# A nanobody at the surface of ribosomal protein uL1

The starting design is a 124-residue nanobody modelled against large ribosomal subunit protein uL1 from Desulfurococcaceae. Every structure and binding outcome here is computed rather than measured.

Target sequence: MPAYTREALAEAIGKAIELGKGRRFKQSVEMIIVLRDVDVKGQAGKIREFVTLPKGRGKERSVCVVADGDLAAKAREAGAKLVLTSQDLQGINKKQAKKIAGQCDWILVRTDLMAVTGRVLGPALGPRGKAPVPLPASADIQGLIKRYANTVVARVKDQPQIMVAIGTEDMKPEDLADNALAVLSAIESKLPSGMGNIGKIVFKTTMGMPVEV

Starting design: QVQLVESGGGLVQAGGSLRLSCAASRYYLSVLDTAWFRRAPGKEREFVAAIWAFDGSTYYADSVKGRFTISRDHAKNTVSLQMNSLRPEDTAVYYCAIVGPAYGPPTEEDVYYWGQGTRVTVSA

Predicted structure:
């Protein structure tokens, strides 16, 4: 079973970017992995992998932190979008919870605050498909904020395919190929037949024409 | 299939040093998060060290901090574990692994691919 090479991916990505040129906004570059010989109602349908893109995603995700004390201070210094303490949670109403859930792509929560966070923010997070991420007491919060800002979710929904943004069109095709390889590694590891379950790989910009590898 | 192959294991006296190496087929270790785990006789596999692709940062288990160093060589497509000041408690089979995101020390549930393992024995 041949592996997709960095060079082949970069070539297809470059073509996809060229075909998508001319839009008035900076487009995402999307990777579509079409699966074969999988049952989306079985284990393949449960694939939901977080992948930190090694070359960054081009447009960082917003990372919010729920913590007290020193960890909260470190999160602010590290540039979290929003830092909420246990005291802040006491004052959050339903409208505020929806606003927070909307502006935070990732919510990292010190483990002892998971229960209260679930009660206060859970009703807003659940409908948006966002689950709080538990932080151990010894977490390197600065590193985690930066990593999550560049993390994407690669998942199977109701079709035997995975669609994930691997960066933006202004990134080098070679860097986008490195990101694509990281996604492939994560997905292959969760497939029952590994690369044998990959039918094809397609790249496109948001509004551009697809290019099959 | 991805293959991770460890080398450098063996027998060493306490206080000595060993350098383990891990090579990968099909994937570039420079773009993947990589970790070392170990399994001592009669114990569960435990985390030793990790190096993250995004920023090259490293993380170590408390039991090895200051004695072990994880590094990578992009040209050779390898990840290494330099083990100094070895103790009999470091006796284990050491495994190279490609890992997914972790919120602290990686666990076995975070592992995408395991290496074959290389045996390290530290004699008193």
């Amino acid at each position: 079973m041949p592996a997709y090479t960095r060079e082949a991916l970069a070539e297809a990505i470059g073509k996809a970017i060229e075909l998508g040129k001319g839009r008035r906004f900076k487009q995402s570059v999307e990777m579509i992995i079409v699966l074969r010989d999988v049952d989306v109602k079985g284990q393949a349908g449960k694939i939901r992998e977080f992948v930190t893109l090694p070359k960054g995603r081009g447009k960082e995700r917003s990372v919010c932190v729920v913590a007290d004390g020193d960890l909260a201070a470190k999160a602010r210094e590290a540039g979290a979008k929003l830092v909420l303490t246990s005291q802040d949670l006491q004052g959050i109403n339903k409208k505020q919870a929806k606003k927070i859930a909307g502006q935070c792509d990732w919510i990292l929560v010190r483990t002892d605050l998971m229960a209260v966070t679930g009660r206060v923010l859970g009703p807003a997070l659940g409908p948006r498909g966002k689950a709080p991420v538990p932080l151990p007491a010894s977490a390197d919060i600065q590193g985690l904020i930066k990593r999550y800002a560049n993390t994407v979710v690669a998942r199977v929904k109701d079709q035997p395919q995975i669609m994930v943004a691997i960066g933006t069109e202004d990134m080098k095709p070679e860097d986008l190929a490195d990101n694509a390889l990281a996604v492939l590694s994560a997905i292959e590891s969760k497939l029952p037949s590994g690369m044998g379950n990959i039918g094809k790989i397609v790249f496109k910009t948001t509004m551009g024409m697809p290019v099959e590898v | 299939q991805v293959q991770l192959v460890e080398s450098g294991g063996g027998l060493v006296q306490a206080g000595g040093s060993l350098r383990l190496s891990c090579a990968a087929s099909r994937y570039y270790l420079s773009v993947l998060d990589t970790a070392w785990f170990r399994r001592a006789p009669g114990k569960e596999r435990e985390f030793v060290a990790a190096i993250w692709a995004f920023d090259g940062s490293t993380y170590y288990a408390d039991s090895v901090k200051g004695r072990f160093t994880i590094s990578r060589d992009h040209a050779k497509n390898t990840v290494s574990l330099q083990m100094n000041s070895l103790r009999p408690e470091d006796t284990a089979v050491y495994y190279c692994a490609i890992v997914g995101p972790a919120y602290g020390p990686p666990t076995e549930e975070d592992v995408y691919y395991w290496g074959q393992g290389t045996r390290v024995t530290v004699s008193a």

Numbering runs sequentially along each chain and follows no antibody scheme. The binder's CDR1 loop lies along the target helix spanning D178 to S189. In CDR2, binder W52 and F54 meet target R147, while CDR3 reaches from target V133, past E49 and F50, to S189. All mutations are in the binder.

## The hydrophobic contacts

Could F to N at position 54, with A to D at position 102, weaken the modelled interaction? Yes, it is predicted to weaken it greatly. Binder F54 rests among target T52, P54, K146, R147 and N150, whereas binder A102 only grazes target L144 and R147. The variant has no reliable pose. Losing the ring is a plausible cause, though the mutations are not separated here.

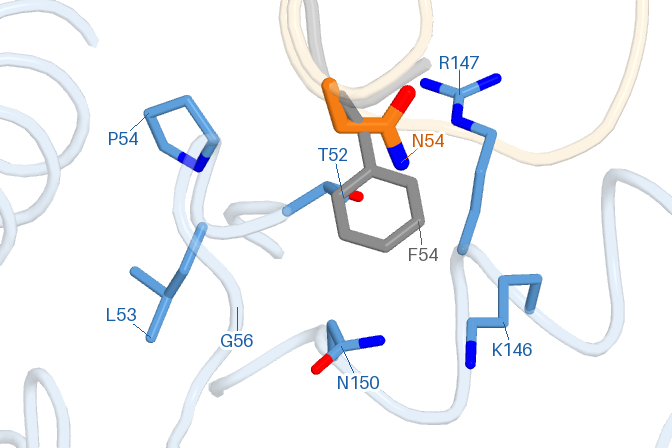
F to N at position 54, overlaid on the earlier pose, with the old side chain gray, the new one orange and target residues including T52, K146 and R147 blue. The close-ups each come from a single predicted structure, whose polar contacts are dashed; a bond that most other predictions lack is treated as absent in the text.

Relative to the best design so far, would F to A at position 54 be expected to raise or lower binding? It is predicted to lower it sharply. This mutation alone leaves the binder's placement uncertain, suggesting that a methyl group cannot fill the space the ring occupies.

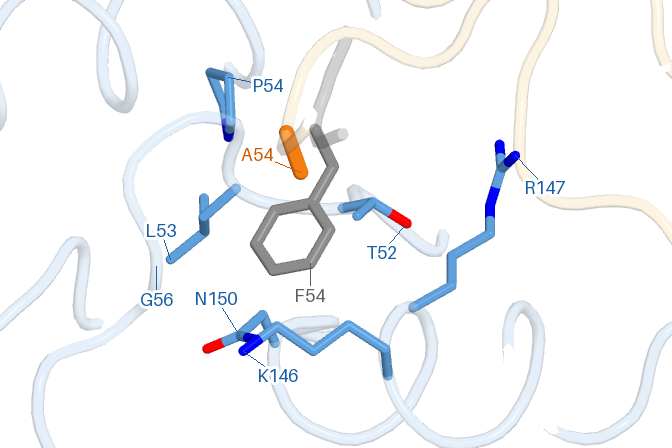
F to A at position 54, beside target T52, P54, R147 and N150.

With L to F at position 32, is the binder expected to hold on as well as before? No, it is predicted to hold far less well. Binder L32 sits against target A182, and the variant finds no dependable fit. There may be too little room for a ring so close to the helix.

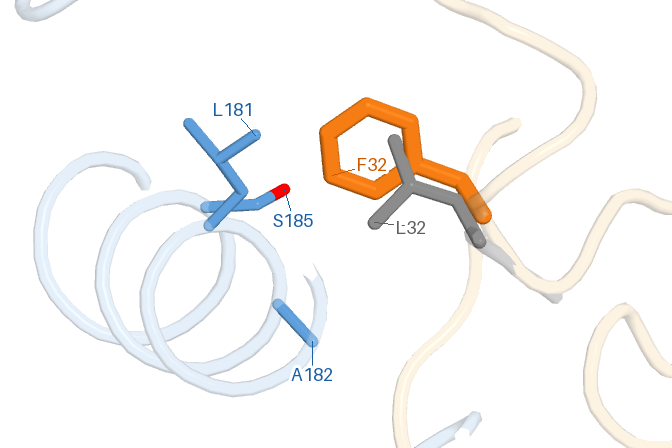
L to F at position 32, overlaid on the earlier pose near target L181, A182 and S185.

How does a variant with V to I at position 31 and Y to P at position 103 compare in computed affinity? It is predicted to outperform the start and becomes the best design so far. The longer I31 keeps target P54 and D178 and adds L181. Binder P103 retains target V133 but gives up P134 and Y148. Elsewhere, binder Y112 gains a hydrogen bond to the target F50 backbone, and binder Y113 loses one to target E188. Extra packing or a stiffer CDR3 could explain the gain, but neither mutation can be credited alone.

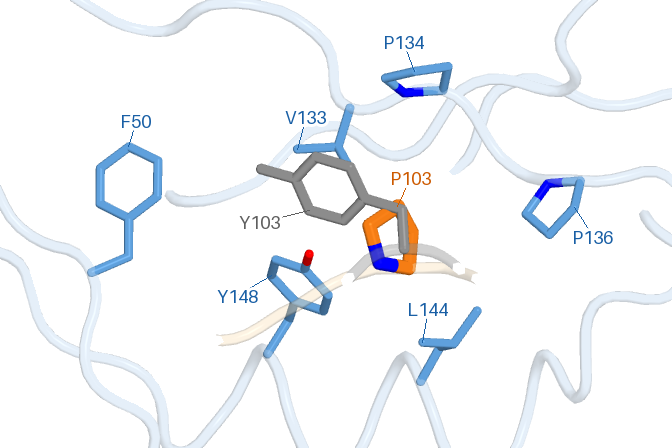
Y to P at position 103, beside target V133, P134 and Y148.

## The target helices and their neighbours

Could L to Y at position 32, with S to L at position 57, weaken the modelled interaction? Yes, a large loss is predicted. One mutation puts a ring where binder L32 meets target A182, and the other enlarges a serine that just brushes target R147. The pose becomes uncertain, consistent with crowding at position 32, though binder L57 may contribute.

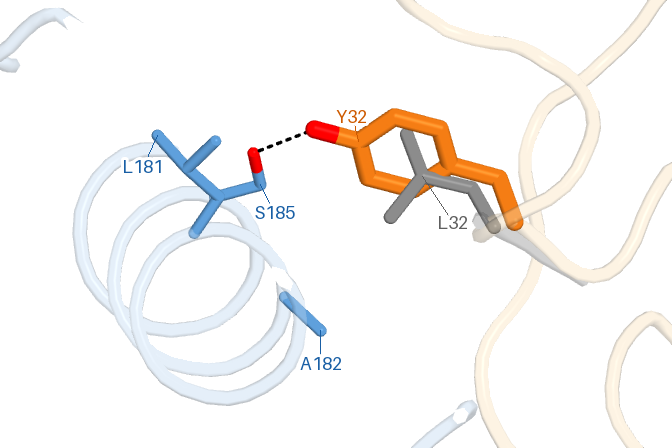
L to Y at position 32, beside target L181, A182 and S185.

Would D to T at position 55 be expected to raise or lower binding? The prediction is a large drop. Binder D55 lies against target R147, and the variant cannot be placed reliably. Threonine removes a negative charge that probably suits this arginine.

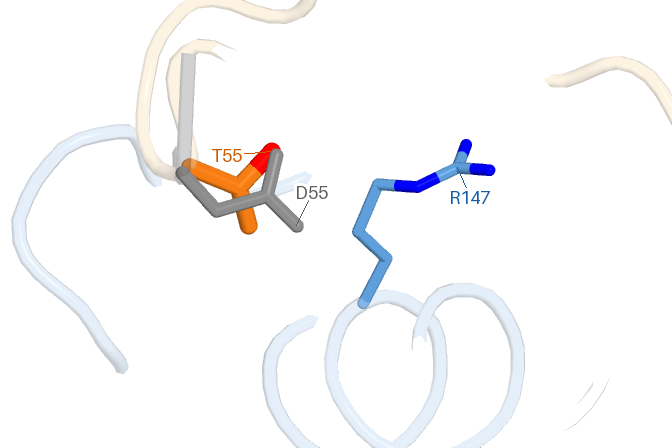
D to T at position 55, overlaid on the earlier pose near target R147.

With A to E at position 102 and Y to T at position 112, is the binder expected to hold on as well? Yes, about as well in the prediction, and the pair is not carried forward. Binder E102, like the alanine, only skims the target. Binder T112 loses the tyrosine's hydrogen bonds to target E49 and F50 and its packing against A186, S189 and K190. New contacts may compensate: binder S57 hydrogen-bonds to target R147, and binder P103 meets target L135 and L144.

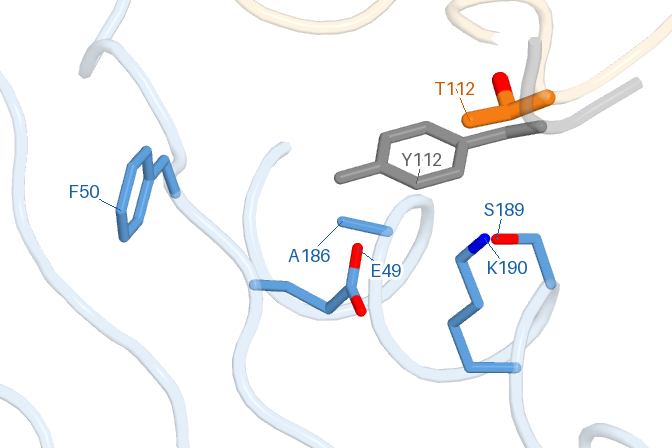
Y to T at position 112, beside target E49, F50 and S189.

How does Y to N at position 113 compare with the best design so far? Its predicted affinity is higher, and it is carried forward. Binder Y113 hydrogen-bonds to the backbone of target S185 and S189, while N113 hardly reaches S189. However, binder S57 gains a hydrogen bond to target R147, and binder P101 adds target V51. The smaller residue may let the other contacts settle.

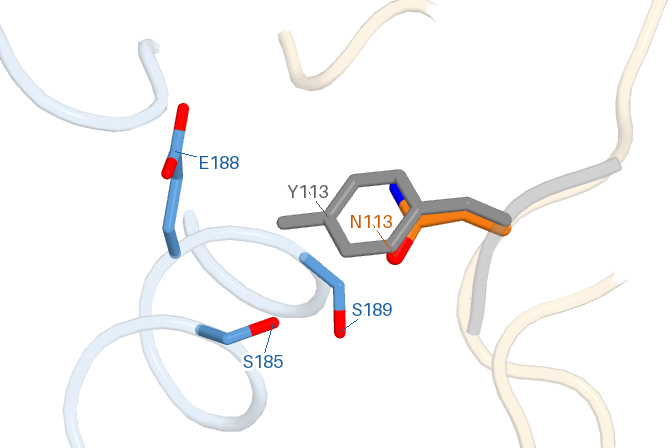
Y to N at position 113, beside target S185, E188 and S189.

## Around target R147 and V133

Could F to D at position 54 weaken the modelled interaction? Yes, it is expected to do so severely. The ring, now against target T52, G56, K146, R147 and N150, gives way to a short acid, and no trustworthy pose remains. Despite the positive charges nearby, this site appears to need a broad nonpolar surface.

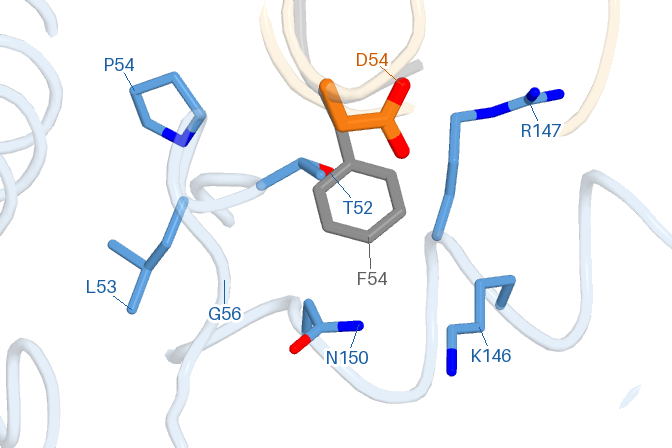
F to D at position 54, overlaid on the earlier pose near target T52, K146 and R147.

Is P to F at position 103 predicted to raise or lower binding? A steep drop is expected. Proline contacts target V133, P136 and L144, while phenylalanine reaches F50, V133, P134 and Y148. Meanwhile, binder Y28 loses target L181 and binder L32 loses target A182, so accommodating the ring may pull CDR1 away from its helix.

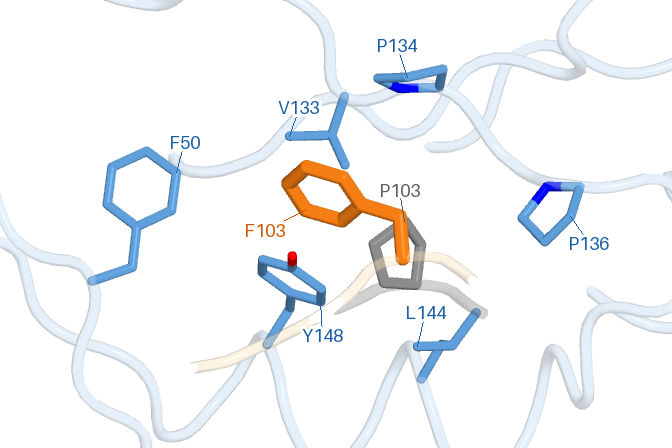
P to F at position 103, beside target F50, V133, P134 and Y148.

Is the binder expected to hold on as well with W to D at position 52? No, its modelled hold is much weaker. Binder W52 lies against target R147, and the variant has no clear placement. An opposite charge apparently cannot replace an aromatic face against this arginine.

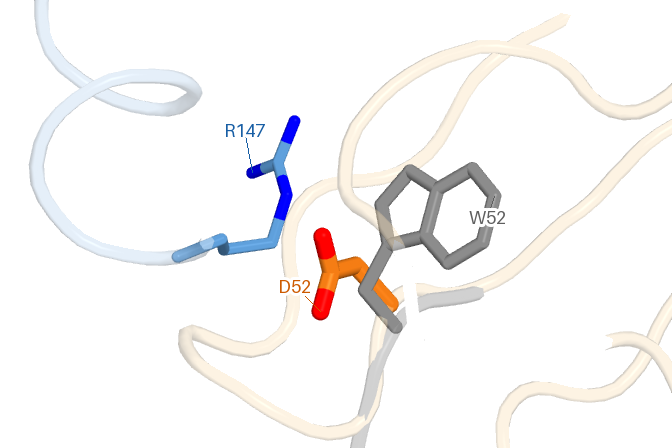
W to D at position 52, overlaid on the earlier pose near target R147.

How does A to L at position 53 compare in computed affinity? It is predicted to fall far short of the best design so far. Binder A53 makes only glancing contact with target P54, yet leucine leaves the pose unresolved. A light contact need not mean there is room to spare.

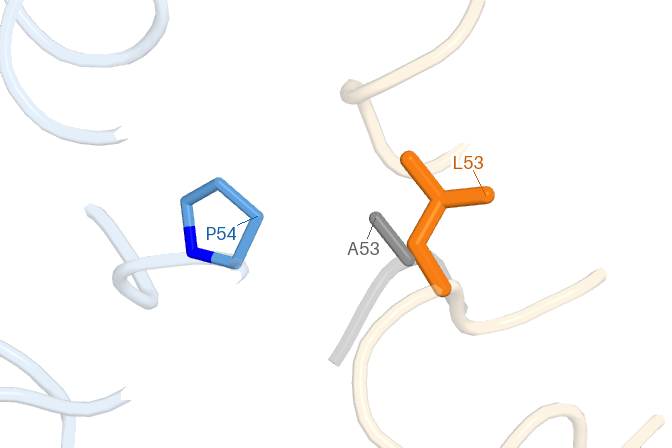
A to L at position 53, beside target P54.

Could D to S at position 55, with P to V at position 101, weaken the predicted interaction? Yes, the computed loss is large. Binder D55 now forms a salt bridge with target R147, and binder P101 rests on target F50 and V51. The variant has no dependable pose, perhaps from lost charge, altered loop shape or both.

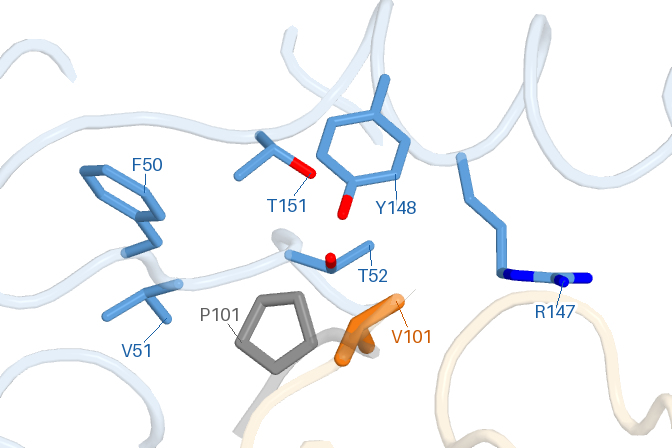
P to V at position 101, overlaid on the earlier pose near target F50, V51 and T52.

## The CDR1 helix contacts and the CDR2 edge

Would L to Y at position 32, on its own, be expected to raise or lower binding? It is predicted to lower it greatly. Leucine fits against target A182 and S185, and tyrosine yields no convincing pose. Both rings tried here fare poorly, which points to a size limit.

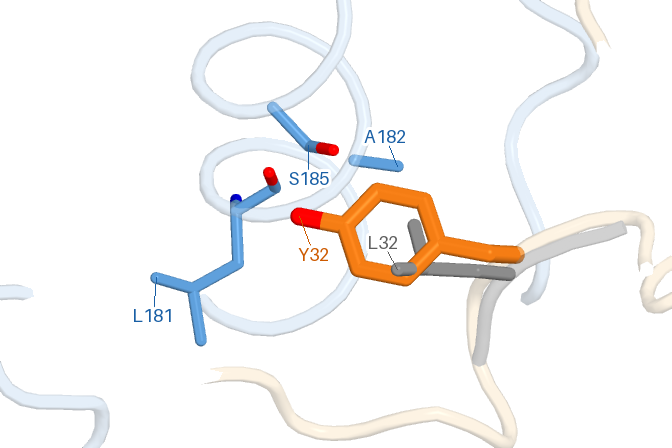
L to Y at position 32, overlaid on the earlier pose near target L181, A182 and S185.

Is the binder predicted to hold on as well with Y to K at position 59? No, it is expected to hold far less well. Binder Y59 hydrogen-bonds to target S138, and with lysine the placement is uncertain. A flexible, charged chain may reproduce neither that bond nor the ring's shape.

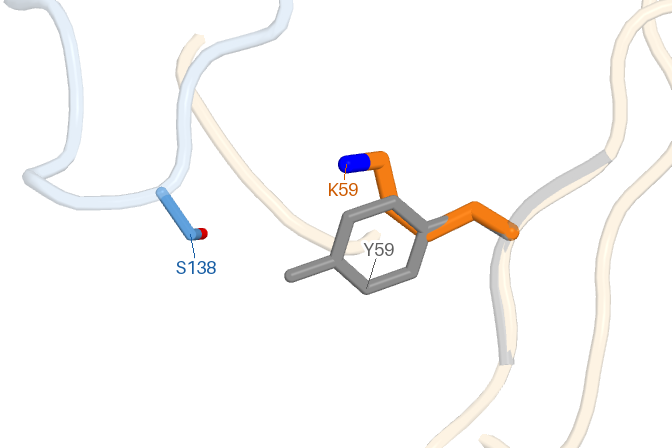
Y to K at position 59, overlaid on the earlier pose near target S138.

How does Y to F at position 27 compare with the best design so far? Its predicted affinity falls far short. Binder Y27 lies on target L181 and S185 and hydrogen-bonds to E188. Removing only the hydroxyl leaves no reliable pose, suggesting that this bond helps anchor CDR1.

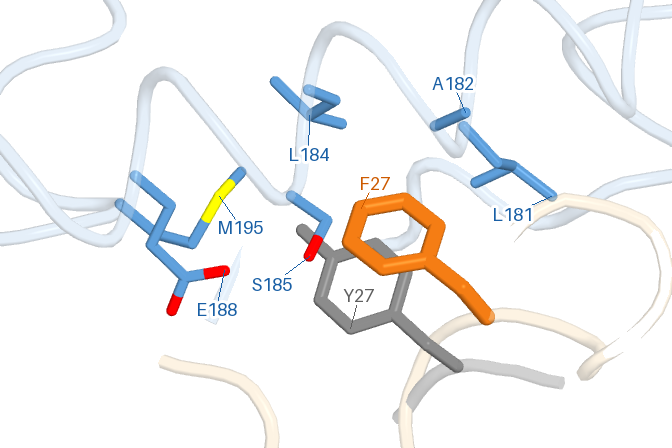
Y to F at position 27, overlaid on the earlier pose near target L181, S185 and E188.

## Along the target strands

Could Y to R at position 112 weaken the modelled interaction? Unlikely; it is predicted to strengthen it greatly, and this variant becomes the best design so far. Arginine replaces the hydrogen bond to target E49 with a salt bridge, keeping the F50 backbone bond and the A186 contact. The charge pairing seems to outweigh lost packing on target S189 and K190, and between binder I31 and target L181.

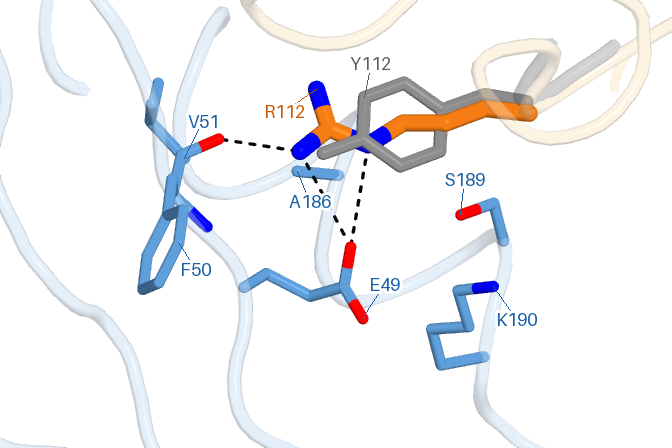
Y to R at position 112, beside target E49, F50 and A186.

Would W to Y at position 52, with P to L at position 103, be expected to raise or lower binding? Lower it, according to the prediction. Binder Y52 still meets target R147, which gains a hydrogen bond from binder Y59. Binder L103 adds target L135 and Y148 to the proline's contacts. These contacts do not explain the decline, and neither mutation is tested alone.

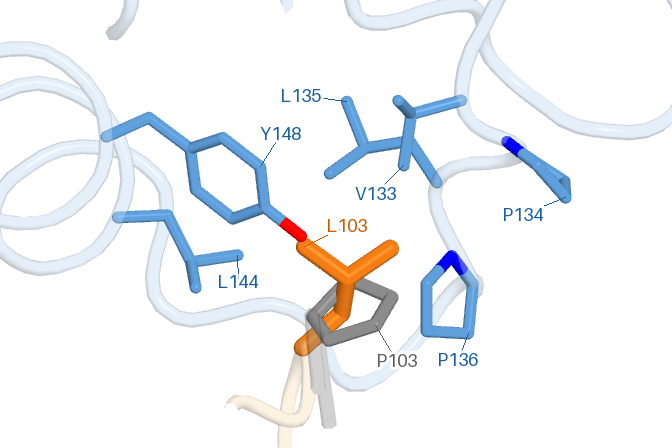
P to L at position 103, beside target V133, L135, L144 and Y148.

## What this target wants from a binder

The best design overall carries V to I at position 31, Y to P at position 103, Y to R at position 112 and Y to N at position 113. It is predicted to bind far better than the start, with a confidently modelled interface.

Final design: QVQLVESGGGLVQAGGSLRLSCAASRYYLSILDTAWFRRAPGKEREFVAAIWAFDGSTYYADSVKGRFTISRDHAKNTVSLQMNSLRPEDTAVYYCAIVGPAPGPPTEEDVRNWGQGTRVTVSA

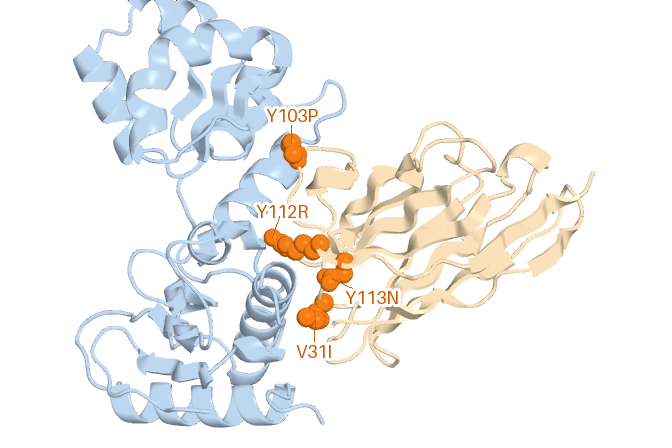
The whole final complex, with the target pale blue, the binder pale orange and side chains that differ from the start as orange spheres.

In CDR1, the predictions favor a tyrosine at position 27 that bonds to target E188 and a leucine at position 32 against target A182. Binder R26 also pairs with target E188 and binder Y28 rests on target R6 and L181, though neither is varied. In CDR2, the predictions favor aromatic W52 and F54 and acidic D55 around target R147, with a small residue at position 53 and tyrosine retained at 59. In CDR3, they favor arginine at position 112 facing target E49, and asparagine over tyrosine at 113. Binder P101 and P103 cover target F50, V51 and V133, although the gain with P103 is shared with I31.

The predictions argue against rings at binder position 32, added bulk at 53 or 103, small or polar replacements for F54, and removal of the Y27 hydroxyl or the D55 charge. They also favor judging the whole interface, since a side chain can gain contacts while the design's predicted binding falls.